The surface covered by this binder was a sheet of strands and its bordering loops, with a hydrophobic middle, many acidic side chains along one side and a few basic ones along the other. It belonged to a cohesin domain-containing protein from the Bacteroidota/Chlorobiota group, and the binder was a helical miniprotein of 63 residues. Every structure and verdict here reflects how a prediction model saw the interface, and none was measured in a lab.

Target: MSQRKTYRYKNLSVAVQDNEDVTFTVDFISDVNTSYTLVDIPGNNDPEIDDEGSALLGKGSDLRSEKTIVVCDVDNLADQEDRITINFLVNGEVIVPFDKPKSEEPRPIIVLKIKFPEP

Starting binder: NIDYPKVLDDYLKGILPERYRKKWVNFFKRRAKKYSTDKELEKFYLQFVLDNPSVFLDFISPD

Modelled complex:
């Protein structure tokens, strides 16, 4: 099979206040040469993250109407790495501690589907 | 030479609503700027589509 493996995390919920800023973070623990992250939020202003870093998604009240979809494309992991270890965070808290052997899939695609309910 | 953004756009017209189709086409166009040969571009655009066709459906599935 020639397809890259997709890892999916579909039932993620993070309670946020209406006026709370919501920040999403991709934190590579493994050394990465190239990755790209697309974040689909309600509306037309979709953040992107090159390699690693944070993006402001908006206020909690603006994010409740639809799920937020994250697609992280790990295109090129450093040669010396044996595992792909990535923390995905919302407002500083790890929501997905991704940790998989590179031998299983060296170029994974990681999909997160996140809801932001009221507390 | 082959217009890979157009090829991707045409492929996605039968799969995704316009807003998601535009997001994916723009995403690939921005990332493709670092490639210069047809072989590199073919690998970048077509390998993702052929290797991961189900990822596009994640945008229209409630689950």
């Amino acid at each position: 099979m020639s397809q890259r493996k997709t890892y999916r995390y579909k039932n993620l919920s993070v309670a946020v206040q209406d006026n709370e800023d919501v920040t999403f973070t991709v934190d590579f623990i493994s050394d990465v040469n190239t990755s790209y992250t697309l974040v689909d939020i309600p509306g037309n202003n979709d953040p992107e993250i090159d390699d690693e870093g944070s993006a402001l998604l908006g206020k909690g009240s603006d994010l409740r109407s639809e799920k937020t979809i994250v697609v992280c494309d790990v295109d090129n992991l450093a040669d010396q790495e044996d595992r792909i270890t990535i923390n995905f965070l919302v407002n500083g808290e790890v929501i997905v501690p991704f940790d998989k052997p590179k031998s299983e899939e060296p170029r994974p695609i990681i999909v997160l589907k996140i809801k932001f309910p009221e507390p | 030479n082959i217009d890979y953004p157009k090829v991707l756009d045409d492929y996605l017209k039968g799969i995704l609503p316009e807003r998601y189709r535009k997001k994916w086409v723009n995403f690939f166009k921005r990332r493709a700027k670092k490639y210069s040969t047809d072989k590199e571009l073919e690998k970048f655009y077509l390998q993702f589509v052929l290797d991961n066709p189900s990822v596009f459906l994640d945008f229209i599935s409630p689950d």

At the start, the binder's second and third helices lay against the sheet. Its Trp24, Phe27, Val55 and Phe59 covered a patch that included target Tyr36, Leu38, Ile69 and Val71. Arginines and lysines on helix 2 faced the target's acids, while Asp58 on helix 3 paired with target Arg8 and Lys113. Each design below was made from the running best, and the swaps always refer to the binder.

The first design, Pro5Val/Leu50Glu, ranked far better than the start and became the running best. Position 5, in helix 1, had no steady target contact with either side chain. Position 50, in helix 3, only grazed target Gln3 as leucine, and Met1 and Gln3 as glutamate. Elsewhere, binder Arg31 traded its salt bridges to target Glu48 and Asp50 for one to Asp73. Removing a proline may have steadied helix 1, but the swaps came together and their own contacts did not explain the gain.

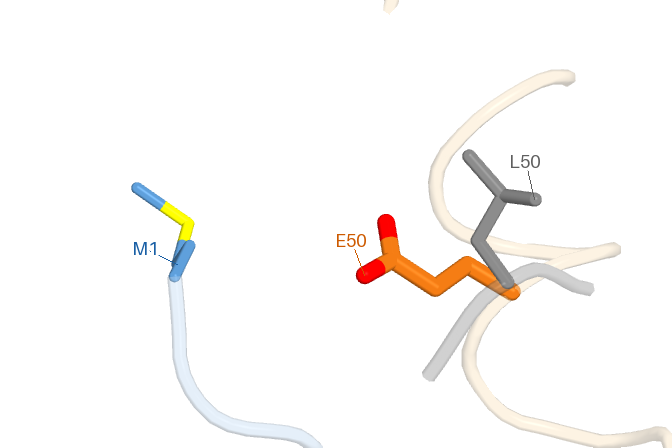
Leu50Glu near target Met1, with the old side chain in gray, the new one in orange and the target in blue. Dashes in these pictures mark polar contacts in a single prediction; some don't hold up in repeat predictions, and the text doesn't count them.

Arg31Lys, in helix 2, was expected to be a much weaker binder. The arginine had rested on target Tyr36 and formed salt bridges with Asp73 and Asp75. Lysine kept only the tyrosine contact, and neighboring binder Arg30 lost its salt bridges too. Positive charge alone was apparently not enough, and arginine's longer reach and broad guanidinium group may have been needed to engage the acids.

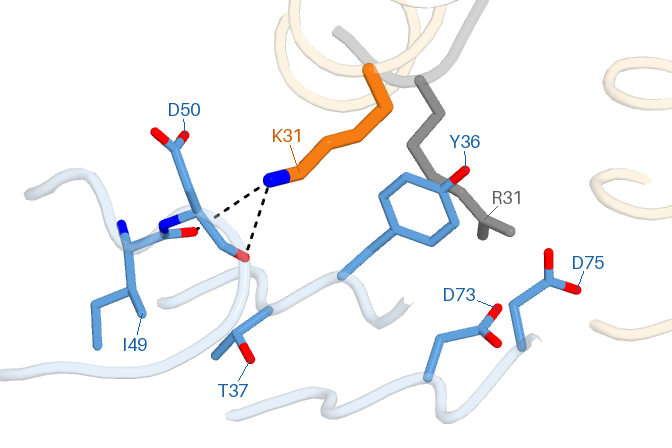
Arg31Lys among target Tyr36, Asp73 and Asp75.

Arg30His/Asp51His was far inferior by the score. Arg30 had paired with target Glu48 and Asp50 and hydrogen-bonded to the backbone of Thr37 and Ile49, whereas histidine merely leaned on Tyr36. On helix 3, His51 still touched target Arg4 and bonded to its backbone, but the aspartate's salt bridge was gone. Histidine is mostly neutral, so both swaps removed charge pairs, and either could have been costly.

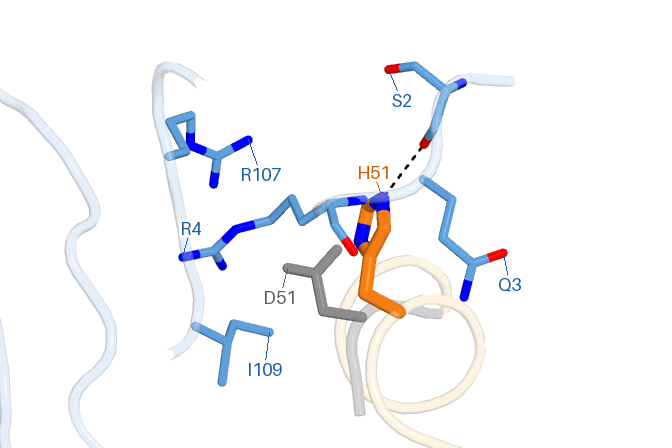
Asp51His beside target Gln3, Arg4 and Arg107.

With Arg19Trp/Phe59Leu, the design ranked much worse, and the model could not place the binder with confidence. Arg19, on helix 2, had bridged target Asp40 and Glu66, and Phe59, on helix 3, had sat against Leu38, Asp40, Ile69 and Val71. Tryptophan cannot make those salt bridges and leucine fills less space than phenylalanine, but there were no reliable new contacts to show which mattered more.

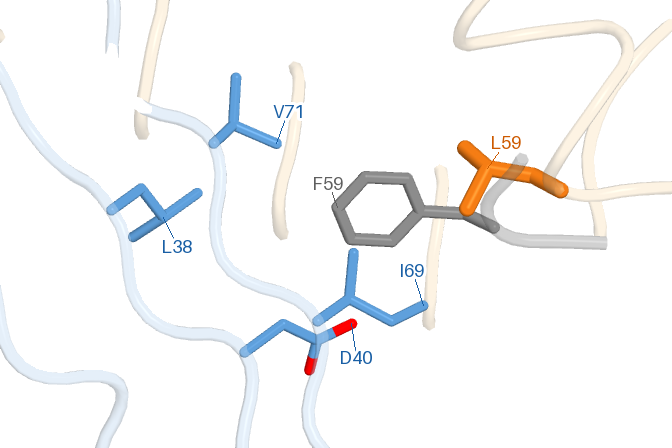
Phe59Leu with target Leu38, Asp40, Ile69 and Val71.

Tyr20Lys was predicted to be helpful and was carried forward. The tyrosine, on helix 2, had simply lain against target Asp40, while lysine formed salt bridges with both Asp40 and Glu66. Binder Arg19 and Lys23 also gained hydrogen bonds to the backbone of the adjoining target loop, at Gly43 and Asn45 respectively, although Lys23 let go of Asp46. A flexible cation seemed to suit this acidic corner better than an aromatic ring.

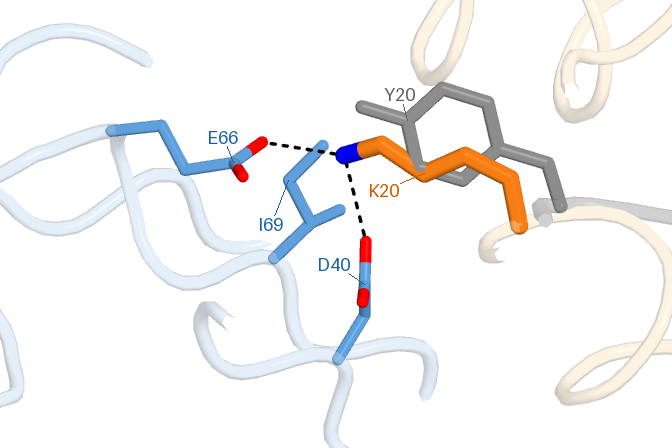
Tyr20Lys near target Asp40, Glu66 and Ile69.

Next came Asp58Glu, which ranked worse than the running best. Both acids formed salt bridges with target Arg8 and Lys113. Glutamate added a backbone hydrogen bond to Lys113 but no longer packed against Arg8. With the charge pairs intact, the contacts gave only a partial explanation: perhaps the shorter, less flexible aspartate fitted more snugly between the two bases.

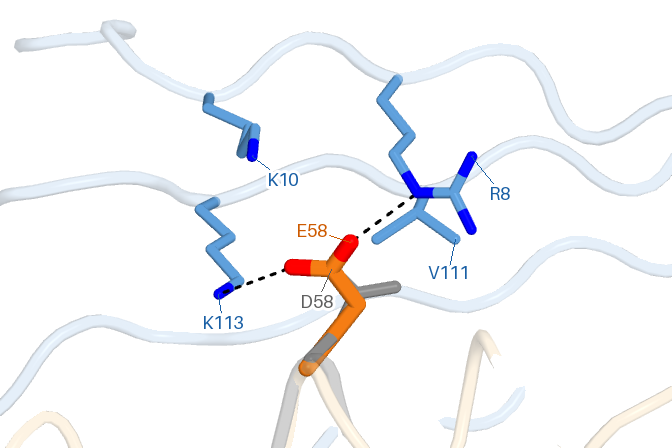
Asp58Glu with target Arg8, Val111 and Lys113.

The model expected Arg19Leu/Lys20His to bind far more weakly. Leu19 touched target Gly43 and Asn44 but gave up the arginine's salt bridges to Asp40 and Glu66 and its hydrogen bonds to the loop backbone. His20 offered a hydrogen bond to Asp40 in place of the lysine's salt bridges. Together the swaps stripped much of the positive charge from this corner, a likely reason for the drop.

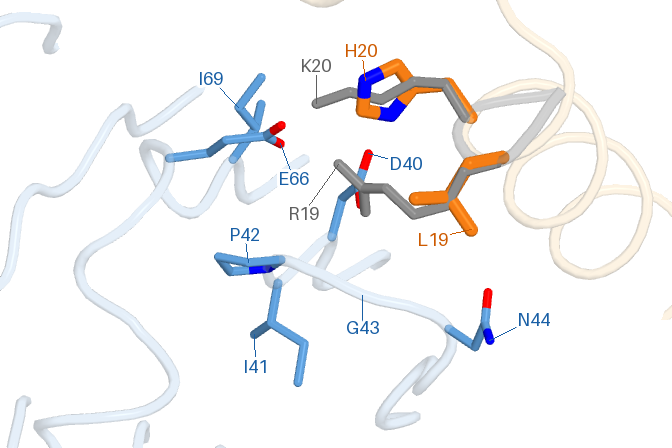
Arg19Leu/Lys20His near target Asp40, Gly43, Asn44 and Glu66.

Arg31His/Ser54Asp also ranked far worse. Like the lysine before it, His31 stayed on target Tyr36 and lost Asp73. On helix 3, Asp54 turned the serine's hydrogen bond with target Arg8 into a salt bridge, which looked reasonable in isolation. The earlier result at position 31 made the missing arginine the likelier culprit, though Ser54Asp was not tested separately.

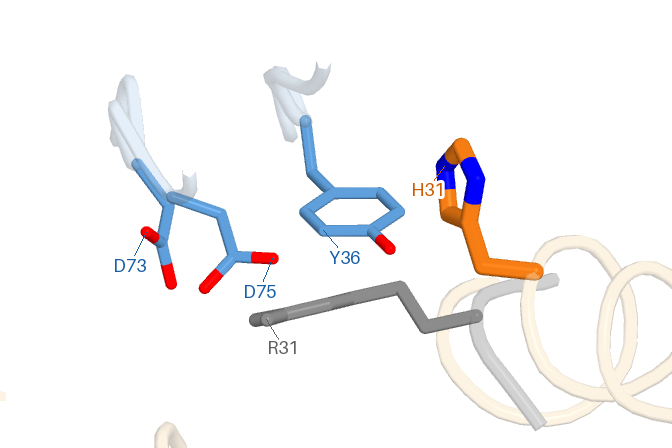
Arg31His with target Tyr36, Asp73 and Asp75.

For Gly14Pro/Arg31Gln, the result was inferior by the score. Position 14, in helix 1, made no steady contact with the target before or after, and Gln31 again kept Tyr36 without reaching Asp73. The drop was smaller than with lysine or histidine, even though glutamine is uncharged. The contacts did not show why, and the proline may have played a part.

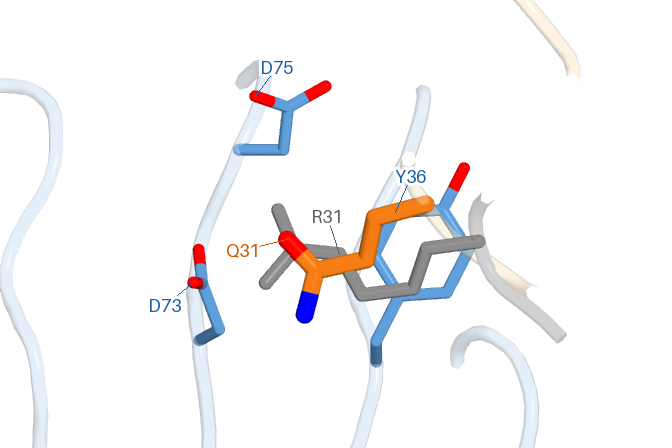
Arg31Gln beside target Tyr36, Asp73 and Asp75.

On its own, Arg19Leu was predicted to be very harmful. Leucine again lay against target Gly43 and Asn44, with no way to pair with Asp40 and Glu66 or to donate hydrogen bonds to the backbone of Ile41 and Gly43. Binder Lys20 was still present this time, so it evidently could not cover for the arginine. This loop seemed to need polar partners more than hydrophobic contact.

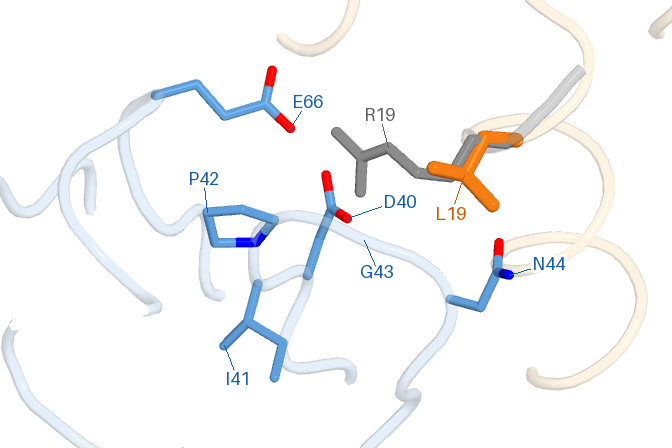
Arg19Leu along target Asp40, Ile41, Gly43, Asn44 and Glu66.

Phe59Trp gave a design expected to be a far weaker binder. Tryptophan touched the same target residues as phenylalanine, namely Leu38, Asp40, Ile69 and Val71, so its partners alone did not account for the result. Elsewhere, binder Phe27 lost contact with target Thr37, and binder Arg31 stopped packing against Asp73. The larger ring may have nudged the helices out of their best seating.

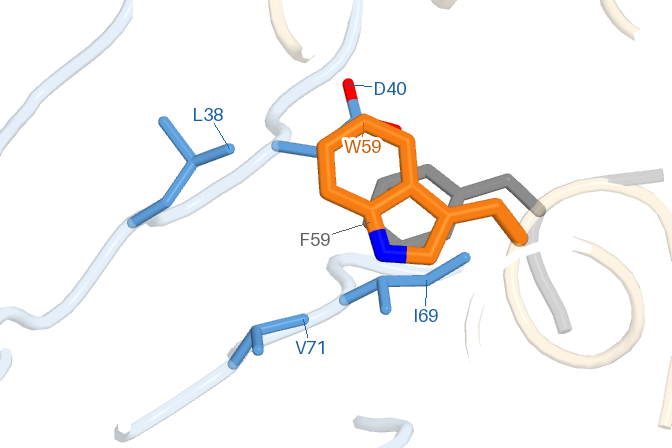
Phe59Trp against target Leu38, Asp40, Ile69 and Val71.

Arg30Met ranked much worse as well. The arginine had bonded to the backbone of target Thr37 and Ile49, lain along Glu48 and paired with Asp50, whereas methionine found no steady contact at all. Methionine is also long and flexible, so the loss pointed to the charged, hydrogen-bonding tip as the useful part of arginine here.

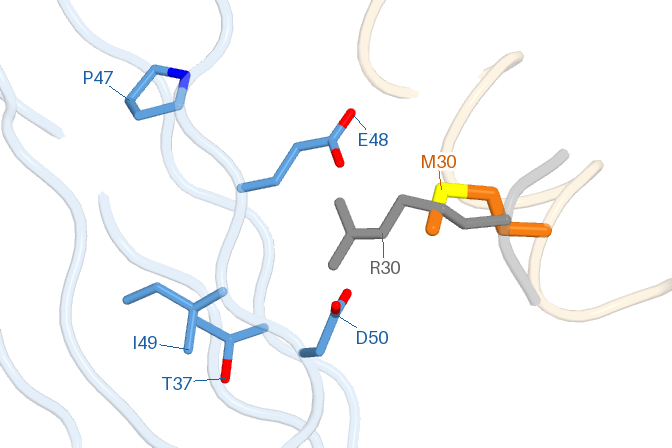
Arg30Met near target Thr37, Glu48, Ile49 and Asp50.

Arg31Glu/Phe59Arg was greatly inferior by the score, and its binding arrangement was too uncertain to read. The first swap put a negative charge where arginine had paired with target Asp73. The second put a positive charge where phenylalanine had covered target Leu38, Ile69 and Val71. Charge repulsion and burial of a charged group were both plausible penalties, and they could not be separated.

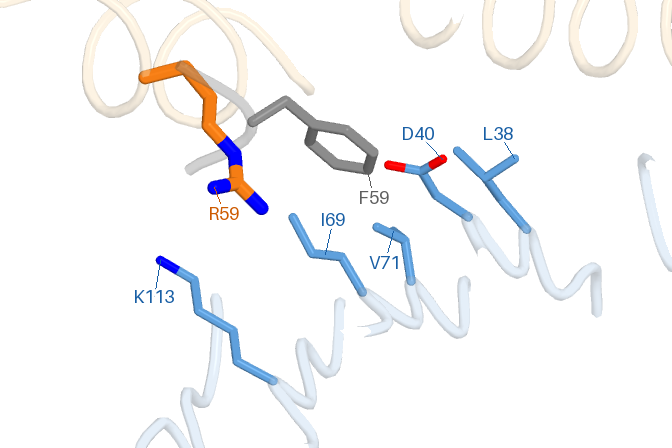
Phe59Arg, laid onto the earlier design's pose, with target Leu38, Asp40, Ile69 and Val71.

Trp24Val/Arg30Phe was predicted to be severely harmful, again with no dependable placement of the binder. Trp24, on helix 2, had covered target Leu38 and Val71, which a small valine would struggle to reach. Phenylalanine at position 30 could not replace the arginine's polar bonds. Since losing Arg30 alone had already been costly, this design said little about Trp24 itself.

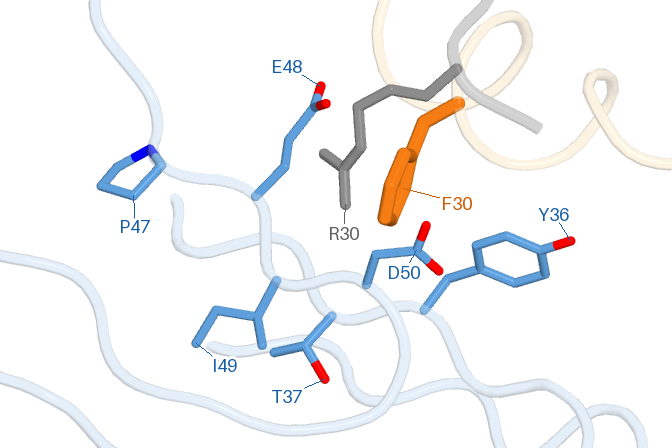
Arg30Phe among target Tyr36, Thr37, Glu48 and Asp50.

The design with Lys23Asn/Asp58Trp ranked far below the running best. Lys23, on helix 2, had paired with target Asp40 and bonded to the backbone of Ile41, Gly43 and Asn45. Asparagine instead hydrogen-bonded to Asp40, Asp46 and the Val39 backbone. Trp58 spread over target Arg8, Lys10, Val111 and Lys113 but could form no salt bridges. The new contacts apparently did not make up for the charge pairs lost at the two sites.

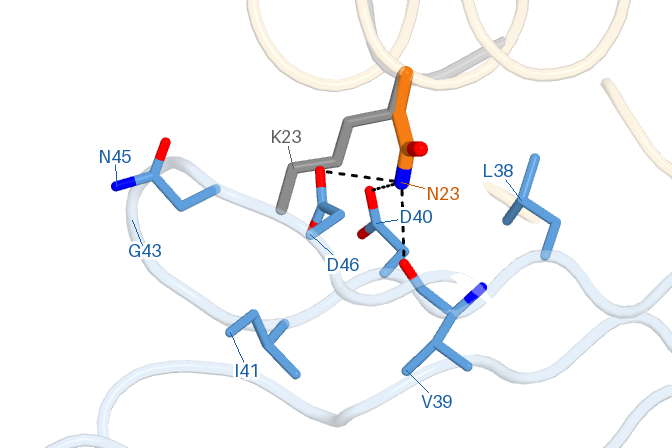
Lys23Asn with target Val39, Asp40, Gly43, Asn45 and Asp46.

Asp51Asn was expected to weaken binding a great deal. Asparagine still rested against target Arg4, but the salt bridge disappeared. Because the two side chains are nearly the same shape, this was good evidence that the negative charge mattered, and it agreed with the earlier design carrying histidine here.

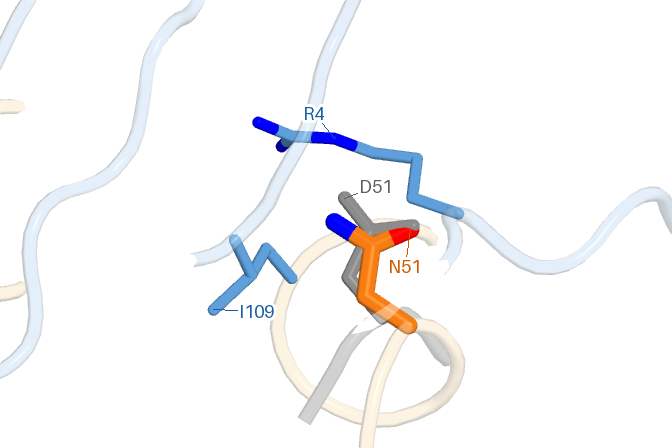
Asp51Asn beside target Arg4 and Ile109.

Pro53Lys was superior by the score and took over as the running best. In the preceding best design, the proline in helix 3 had no steady target contact, and lysine only brushed target Gln3. So little new contact hardly explained the gain. Proline lacks the backbone NH used in helical hydrogen bonding, so replacing it may have steadied the stretch carrying binder Asp51, Val55 and Asp58.

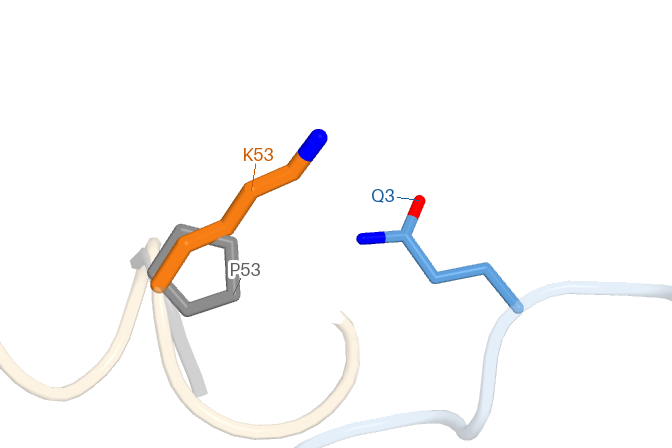
Pro53Lys near target Gln3.

Glu50Leu, which restored the original residue, was predicted to be harmless but brought no gain, so the glutamate stayed. Glutamate had just skimmed target Gln3, and leucine made no steady contact. This suggested that Pro5Val had supplied much of the first design's improvement, although the binder had changed at other positions since then.

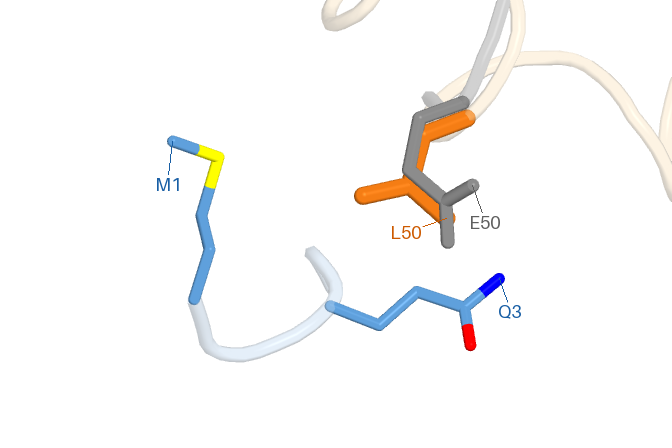
Glu50Leu near target Met1 and Gln3.

Pro62Asn, in the binder's terminal loop, ranked about level with the running best and was not kept. The proline's backbone had hydrogen-bonded to target Lys113, while asparagine had no steady contact. Binder Asp58 and Asp63 picked up backbone bonds to target Lys113 and Lys67 respectively, so the tail seemed able to rearrange at little cost.

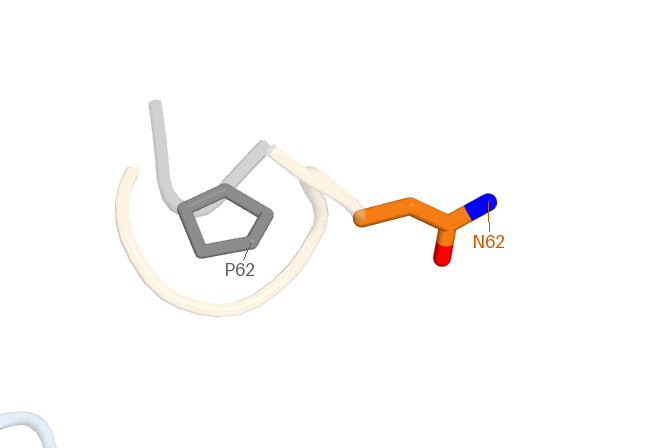
Pro62Asn, with the old binder laid onto the new pose and no target residue close enough to draw.

The best design overall carried Pro5Val/Tyr20Lys/Leu50Glu/Pro53Lys. It ranked far better than the start, and its interface was predicted with confidence.

Final binder: NIDYVKVLDDYLKGILPERKRKKWVNFFKRRAKKYSTDKELEKFYLQFVEDNKSVFLDFISPD

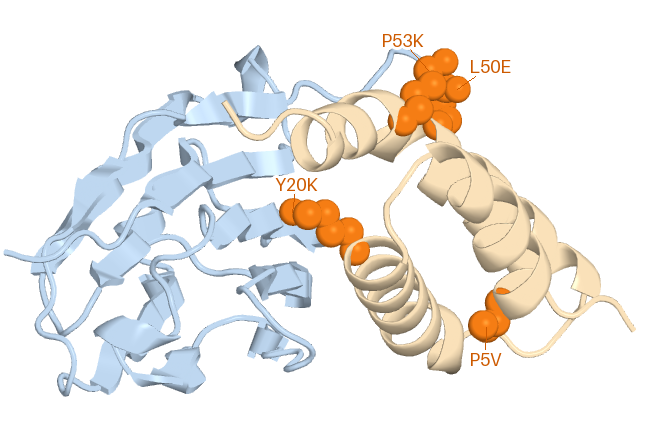
The whole final complex, with the target in pale blue, the binder in pale orange and the side chains that differ from the start as orange spheres.

Taken together, the predictions favored a hydrophobic center flanked by well-matched charges. Binder Trp24, Phe27, Val55 and Phe59 covered the target patch formed by Tyr36, Leu38, Ile69, Val71 and Val111. Of these, only position 59 was swapped alone, and phenylalanine was preferred there to the larger tryptophan.

On the acidic side, the predictions favored long, basic side chains on binder helix 2: Arg19 and Lys20 for target Asp40 and Glu66, Arg30 for Glu48 and Asp50, and Arg31 for Asp73. Binder Lys23 also tied into Asp40 and the loop backbone, though it was never tested alone. On the basic side they favored aspartates, with binder Asp51 facing target Arg4, and binder Asp58 between target Arg8 and Lys113.

The swaps to avoid, by these predictions, were those that removed the paired charges or put hydrophobic side chains in their place, and even the conservative Arg31Lys and Asp58Glu were unfavorable. Binder positions 50 and 62 tolerated the changes tried, and the designs that replaced helical prolines at 5 and 53 ranked better, probably through the binder's own fold rather than new contacts with the target.